Student: The target is a bacterial dinitrogenase iron-molybdenum cofactor biosynthesis protein.

Its sequence is: METCRIAIPSTQPGGMDSAVGAHFGHCDCYTVIDVADGQITKVDTLPNVPHVQGGCMAPVNHLSENGVTVLLAGGMGMRPLMGFNQVGIKVYHGGDAPSVGMAVQAFLSGKLPEFSINHTCGGGMA

The starting design, a 64-residue minibinder, is: GPSPEEMDRMLERFSEMSMRMQRRLRRQGNSRRVRRAIRRLQRQFQMMQELYERLFGYDDWYNN

Where does it sit?

Tutor: On the target's helical residues M57, R79, M82 and Q86, and on neighbouring loops carrying F24, G55 and C56. The binder presents two helices and a tail loop. All structures and outcomes here are computed, not measured, with each effect resting on how a prediction rates the interface.

Student: The start is our running best. The first mutant combines S18N, Y52Q and W61A. S18 hydrogen-bonds to target Q86, Y52 rests against target R79, and W61 contacts target H23, F24, C56, M57 and P80. Is it true that binding would be unaffected?

Tutor: No, predicted binding drops sharply, and no reliable pose emerges. Losing the tail's broad tryptophan ring plausibly costs most, but the three replacements are not separated.

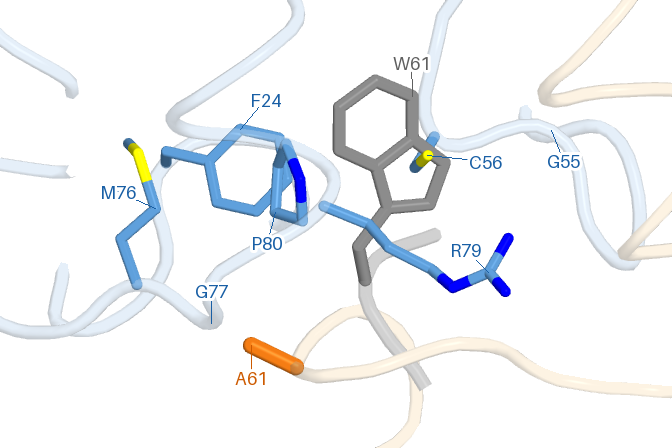
W61A near target F24, C56 and P80, with the old side chain gray, the new one orange and target residues blue. Dashes in these pictures mark polar contacts in a single prediction; the description keeps to bonds found in a majority of the models.

Student: E53, in the second helix, lies against target G55 and C56 and hydrogen-bonds to the latter's backbone. Does E53I give better affinity than the running best has?

Tutor: No, poorer predicted affinity. The new contacts are uncertain, but isoleucine's side chain cannot make that hydrogen bond, which may explain the loss.

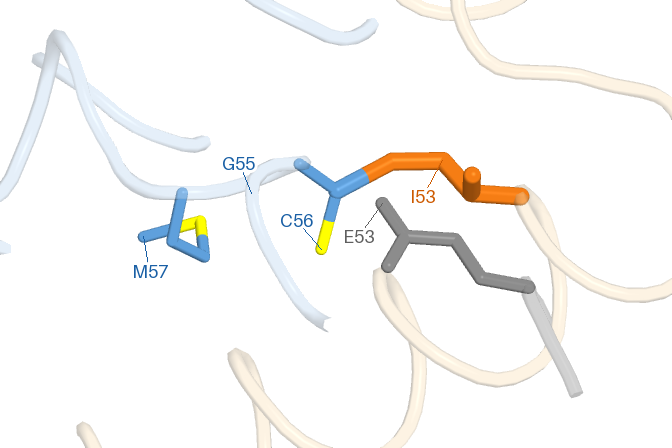
E53I beside target G55, C56 and M57.

Student: L11, in the first helix, leans on target R79. Would L11P hurt how the binder sticks?

Tutor: Yes, it's predicted to hurt badly, leaving the binder's placement unclear. Proline lacks the backbone hydrogen a helix needs, so it probably distorts the helix besides removing leucine's contact.

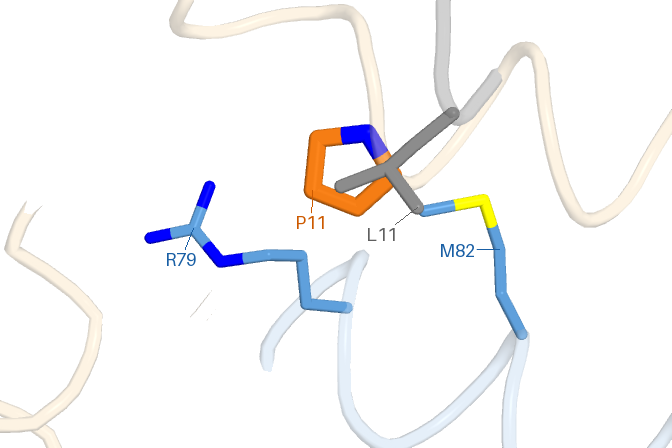
L11P laid onto the earlier design's pose, near target R79 and M82.

Student: Back to E53 and its hold on target G55 and C56. True or false: the E53S mutant binds less tightly than the running best.

Tutor: True, it is modelled to bind less tightly, with no dependable pose. Neither greasy isoleucine nor small, polar serine substitutes, suggesting that the target's backbone calls for glutamate's combination of reach and hydrogen bonding.

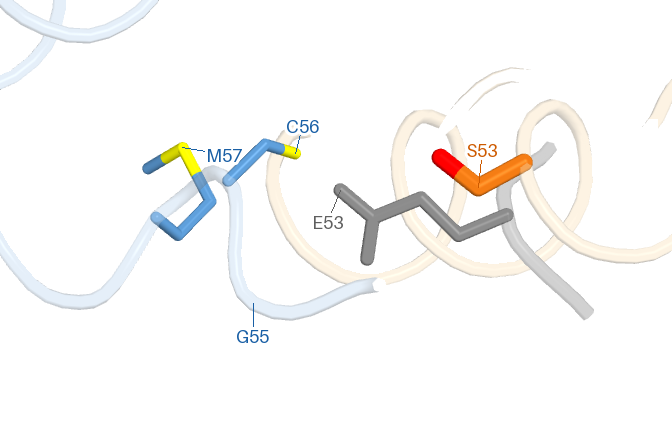
E53S beside target G55, C56 and M57.

Student: Next come R13E in the first helix, with M47R and Q49F in the second. R13 and M47 have no steady partners, while Q49 nestles against target C56, M57 and R79. Tighter or looser than the running best?

Tutor: Looser, by prediction, and the contacts are unresolved. A rigid ring might crowd position 49, or the altered charges might unsettle the binder; no single replacement can be blamed.

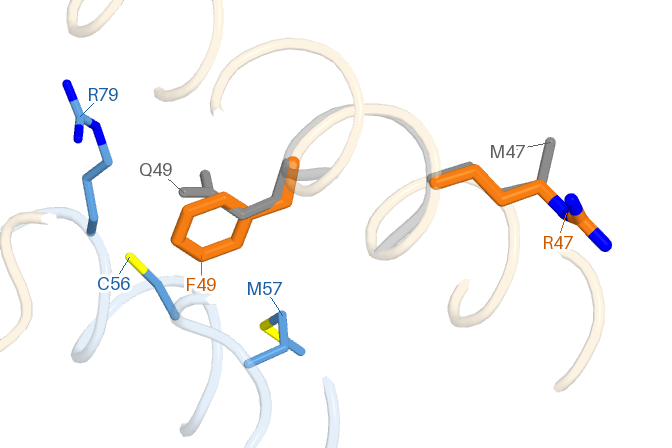
Q49F and M47R, with target C56, M57 and R79.

Student: Y52, in the second helix, lies along target R79. Is it true that Y52M would leave binding unaffected?

Tutor: No, binding is expected to drop. There is no trustworthy pose to inspect, but an aromatic ring can stack against arginine's flat, charged end, and flexible methionine probably imitates that poorly.

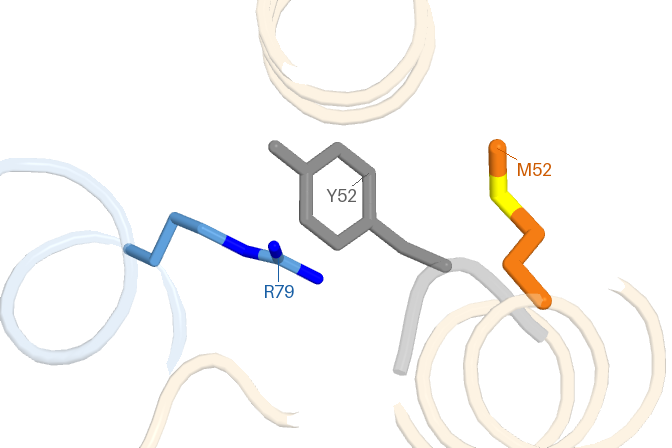
Y52M beside target R79.

Student: Q46, also in the second helix, touches target M57. Does Q46M give better affinity?

Tutor: No, computed affinity is poorer, without a clear pose. Although methionine against methionine sounds compatible, this position may need a polar tip.

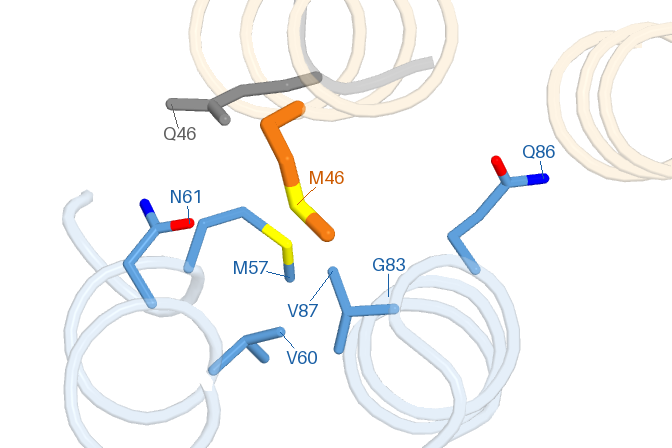
Q46M among target M57, N61 and V87.

Student: Consider E16L, L41N and D59S together. E16 in the first helix has no steady contact, L41 in the second grazes target Q86, and D59 in the tail forms a salt bridge with target R79. Would these hurt?

Tutor: Yes, the predicted loss is large, and no pose is convincing. Breaking the salt bridge could contribute, as could putting asparagine, a poor helix former, into a helix. Their shares are unknown.

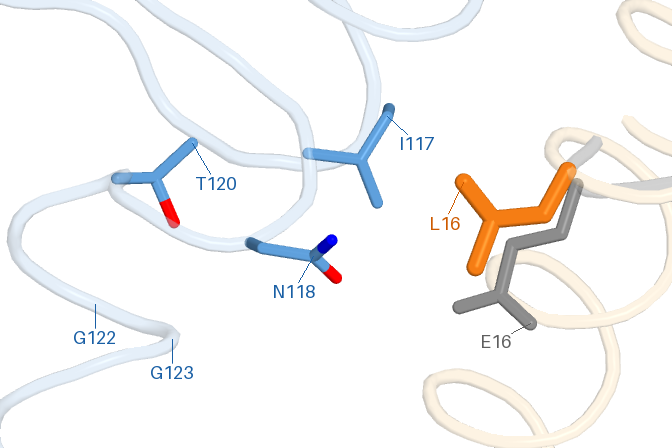
E16L near target I117, N118 and G123.

Student: E12, in the first helix, rests on target M82. True or false: the E12V mutant binds less tightly.

Tutor: False; predicted binding is roughly equal, so the replacement is not kept. Valine touches target M78 and M82, the pose shifts, and binder D60 meets target P80. Glutamate's charge seems dispensable beside these methionines.

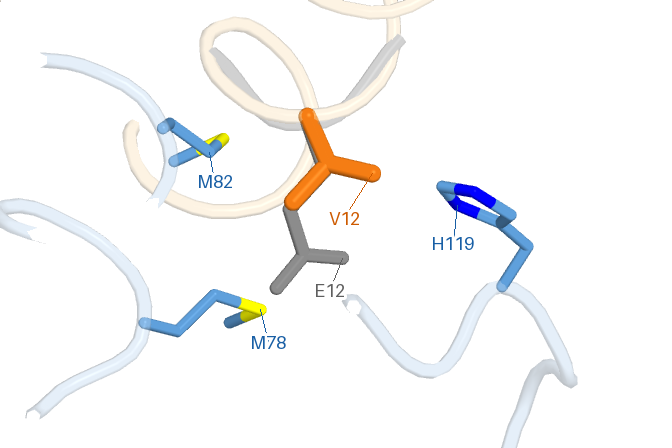
E12V near target M78 and M82.

Student: Y62, in the tail, sits against target H51 and P59, with hydrogen bonds to target H26 and the H51 backbone. Does the Y62F mutant bind more tightly or more loosely?

Tutor: Neither; it is expected to bind about as well and is set aside. The ring now meets target H23, F24, G75 and M76, while binder W61 loses target P80. The new packing may offset what is lost.

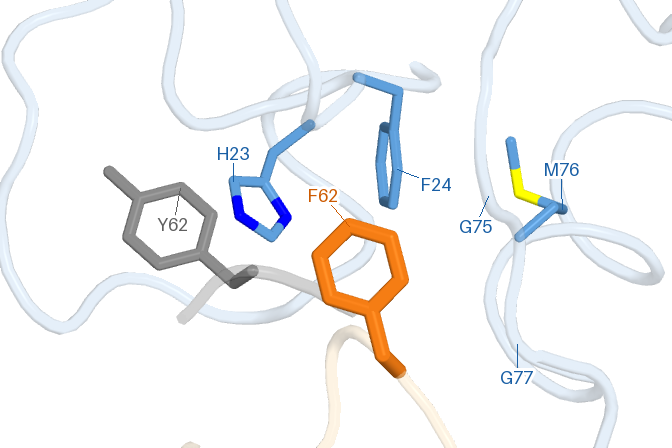
Y62F near target H23, F24 and M76, with the old binder laid onto the new pose.

Student: Now E16Y, Q46I and Y62Q. E16 lacks a steady partner, Q46 touches target M57, and Y62 contacts target H26, H51 and P59. Is it true that binding would be unaffected?

Tutor: No, modelled binding drops, and the placement is uncertain. Q46I is a suspect because, like Q46M, it removes a polar tip, but the other replacements could contribute.

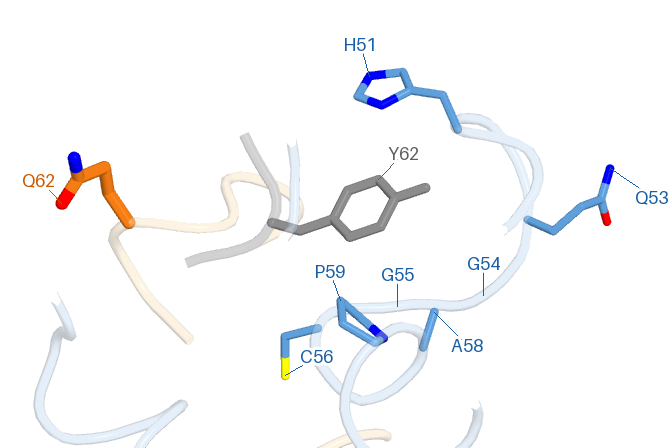
Y62Q laid onto the earlier design's pose, near target H51, G55 and P59.

Student: Y62I alone changes that same tyrosine beside target H51 and P59. Does it give better affinity?

Tutor: No, about equal predicted affinity, so the start remains the running best. Isoleucine merely brushes target H23, which suggests that tyrosine's contacts add little overall.

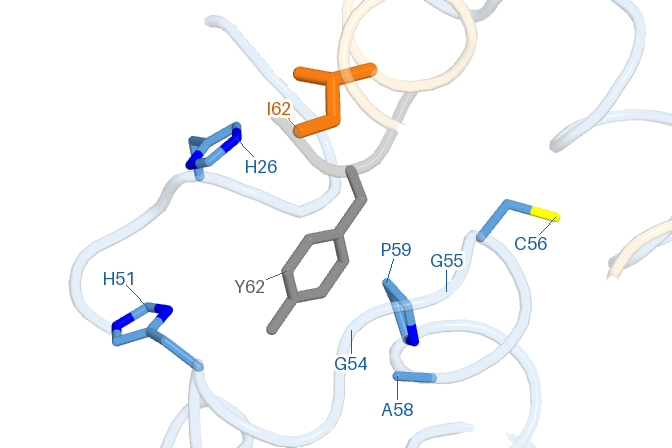
Y62I with target H26, H51 and P59.

Student: Q49 lies against target C56, M57 and R79. Would Q49M hurt how the binder sticks?

Tutor: No, it is predicted to help, and this mutant becomes the running best. Methionine keeps the same partners, while the first helix rearranges its contacts with target M82 and Q86. A flexible, nonpolar chain probably suits the sulfur-containing neighbours better than an amide does. It may also fit where phenylalanine cannot, though Q49F comes only with other replacements.

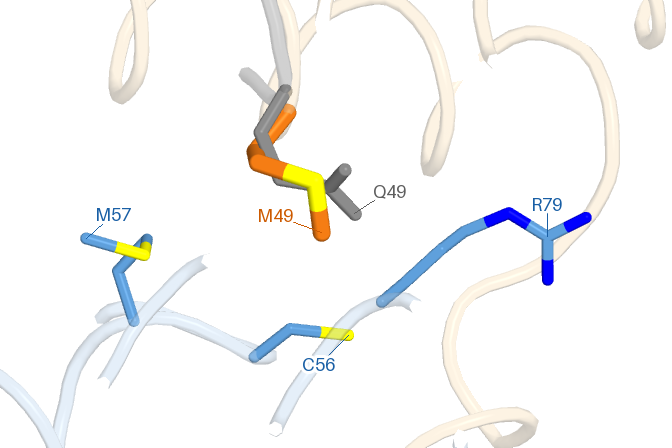
Q49M among target C56, M57 and R79.

Student: In this running best, Q46 touches target M57 and also hydrogen-bonds to target N61. True or false: the Q46E mutant binds less tightly.

Tutor: False; it is computed to bind more tightly, and Q46E is carried forward with Q49M. Glutamate retains both contacts, and binder S15 trades a hydrogen bond to target M82 for bonds to target Q86. A carboxylate may accept the bond from target N61 more strongly, whereas methionine and isoleucine offer no comparable acceptor.

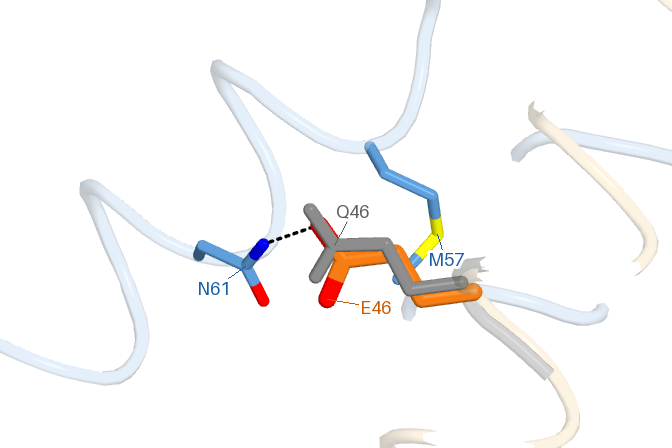
Q46E beside target M57 and N61.

Student: Take E12R, S15H and Y58D together. In the first helix, E12 touches target M82, and S15 touches it too while hydrogen-bonding to target Q86. In the tail, Y58 covers target G54 and G55. Tighter or looser?

Tutor: Tighter, by prediction, so all three join the running best. R12 still meets target M82. H15 spreads across target M82, N85, Q86 and I117, keeping a hydrogen bond to Q86, while D58 only skims target H51. Histidine's wider coverage is a plausible cause, but its effect is not isolated.

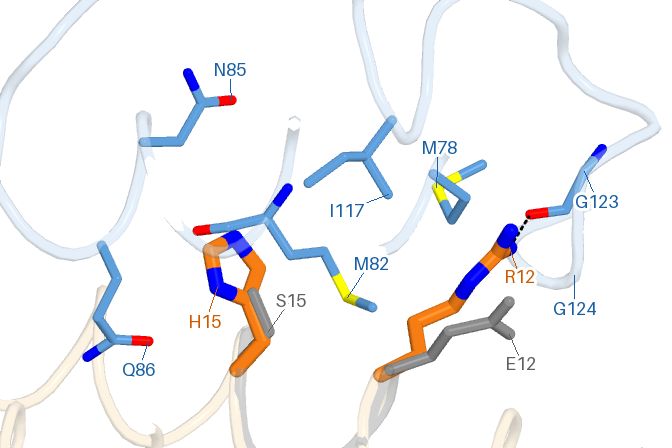
S15H and E12R near target M82, N85, Q86 and I117.

Student: M21, in the first helix, has no lasting target contact. Is it true that M21E would leave binding unaffected?

Tutor: Yes, essentially unaffected in the prediction, and it is not kept. Glutamate finds no steady partner either, probably because this position lies outside the interface.

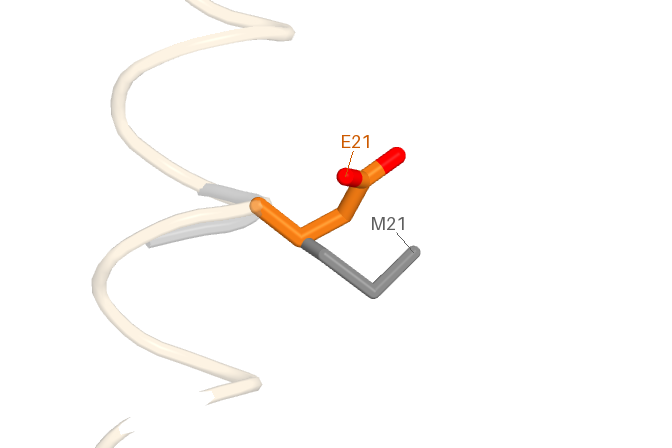
M21E, with no target residue close enough to be drawn.

Student: Which design is best overall?

Tutor: The one carrying E12R, S15H, Q46E, Q49M and Y58D. Its predicted binding is far better than the start's, and its interface is modelled with confidence.

Its sequence is: GPSPEEMDRMLRRFHEMSMRMQRRLRRQGNSRRVRRAIRRLQRQFEMMMELYERLFGDDDWYNN

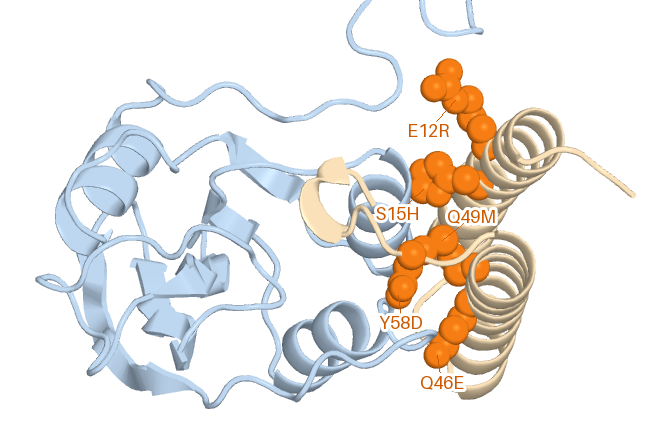
The whole final complex, with the target pale blue, the binder pale orange and side chains that differ from the start as orange spheres.

Student: What does this target want from a binder?

Tutor: On the binder's second helix, the predictions favor flexible, nonpolar methionine at 49 against target C56, M57 and R79, glutamate at 46 facing target N61, aromatic tyrosine at 52 on target R79, and glutamate at 53 beside target C56. Single replacements support each choice.

On the first helix, they favor keeping L11 against target R79 and M82. In the final model, binder D8 forms a salt bridge with target R79, while binder H15, S18, M19, Q22, Q42 and F45 surround target Q86 with hydrogen bonds and packing. Binder W61 lays its large ring against target F24, C56 and P59. The individual worth of these contacts is less certain.

Binder positions 12, 21 and 62 tolerate the single replacements tried. The predictions argue against proline at 11, a nonpolar side chain at 46, giving up the ring at 52, and a short or greasy side chain at 53.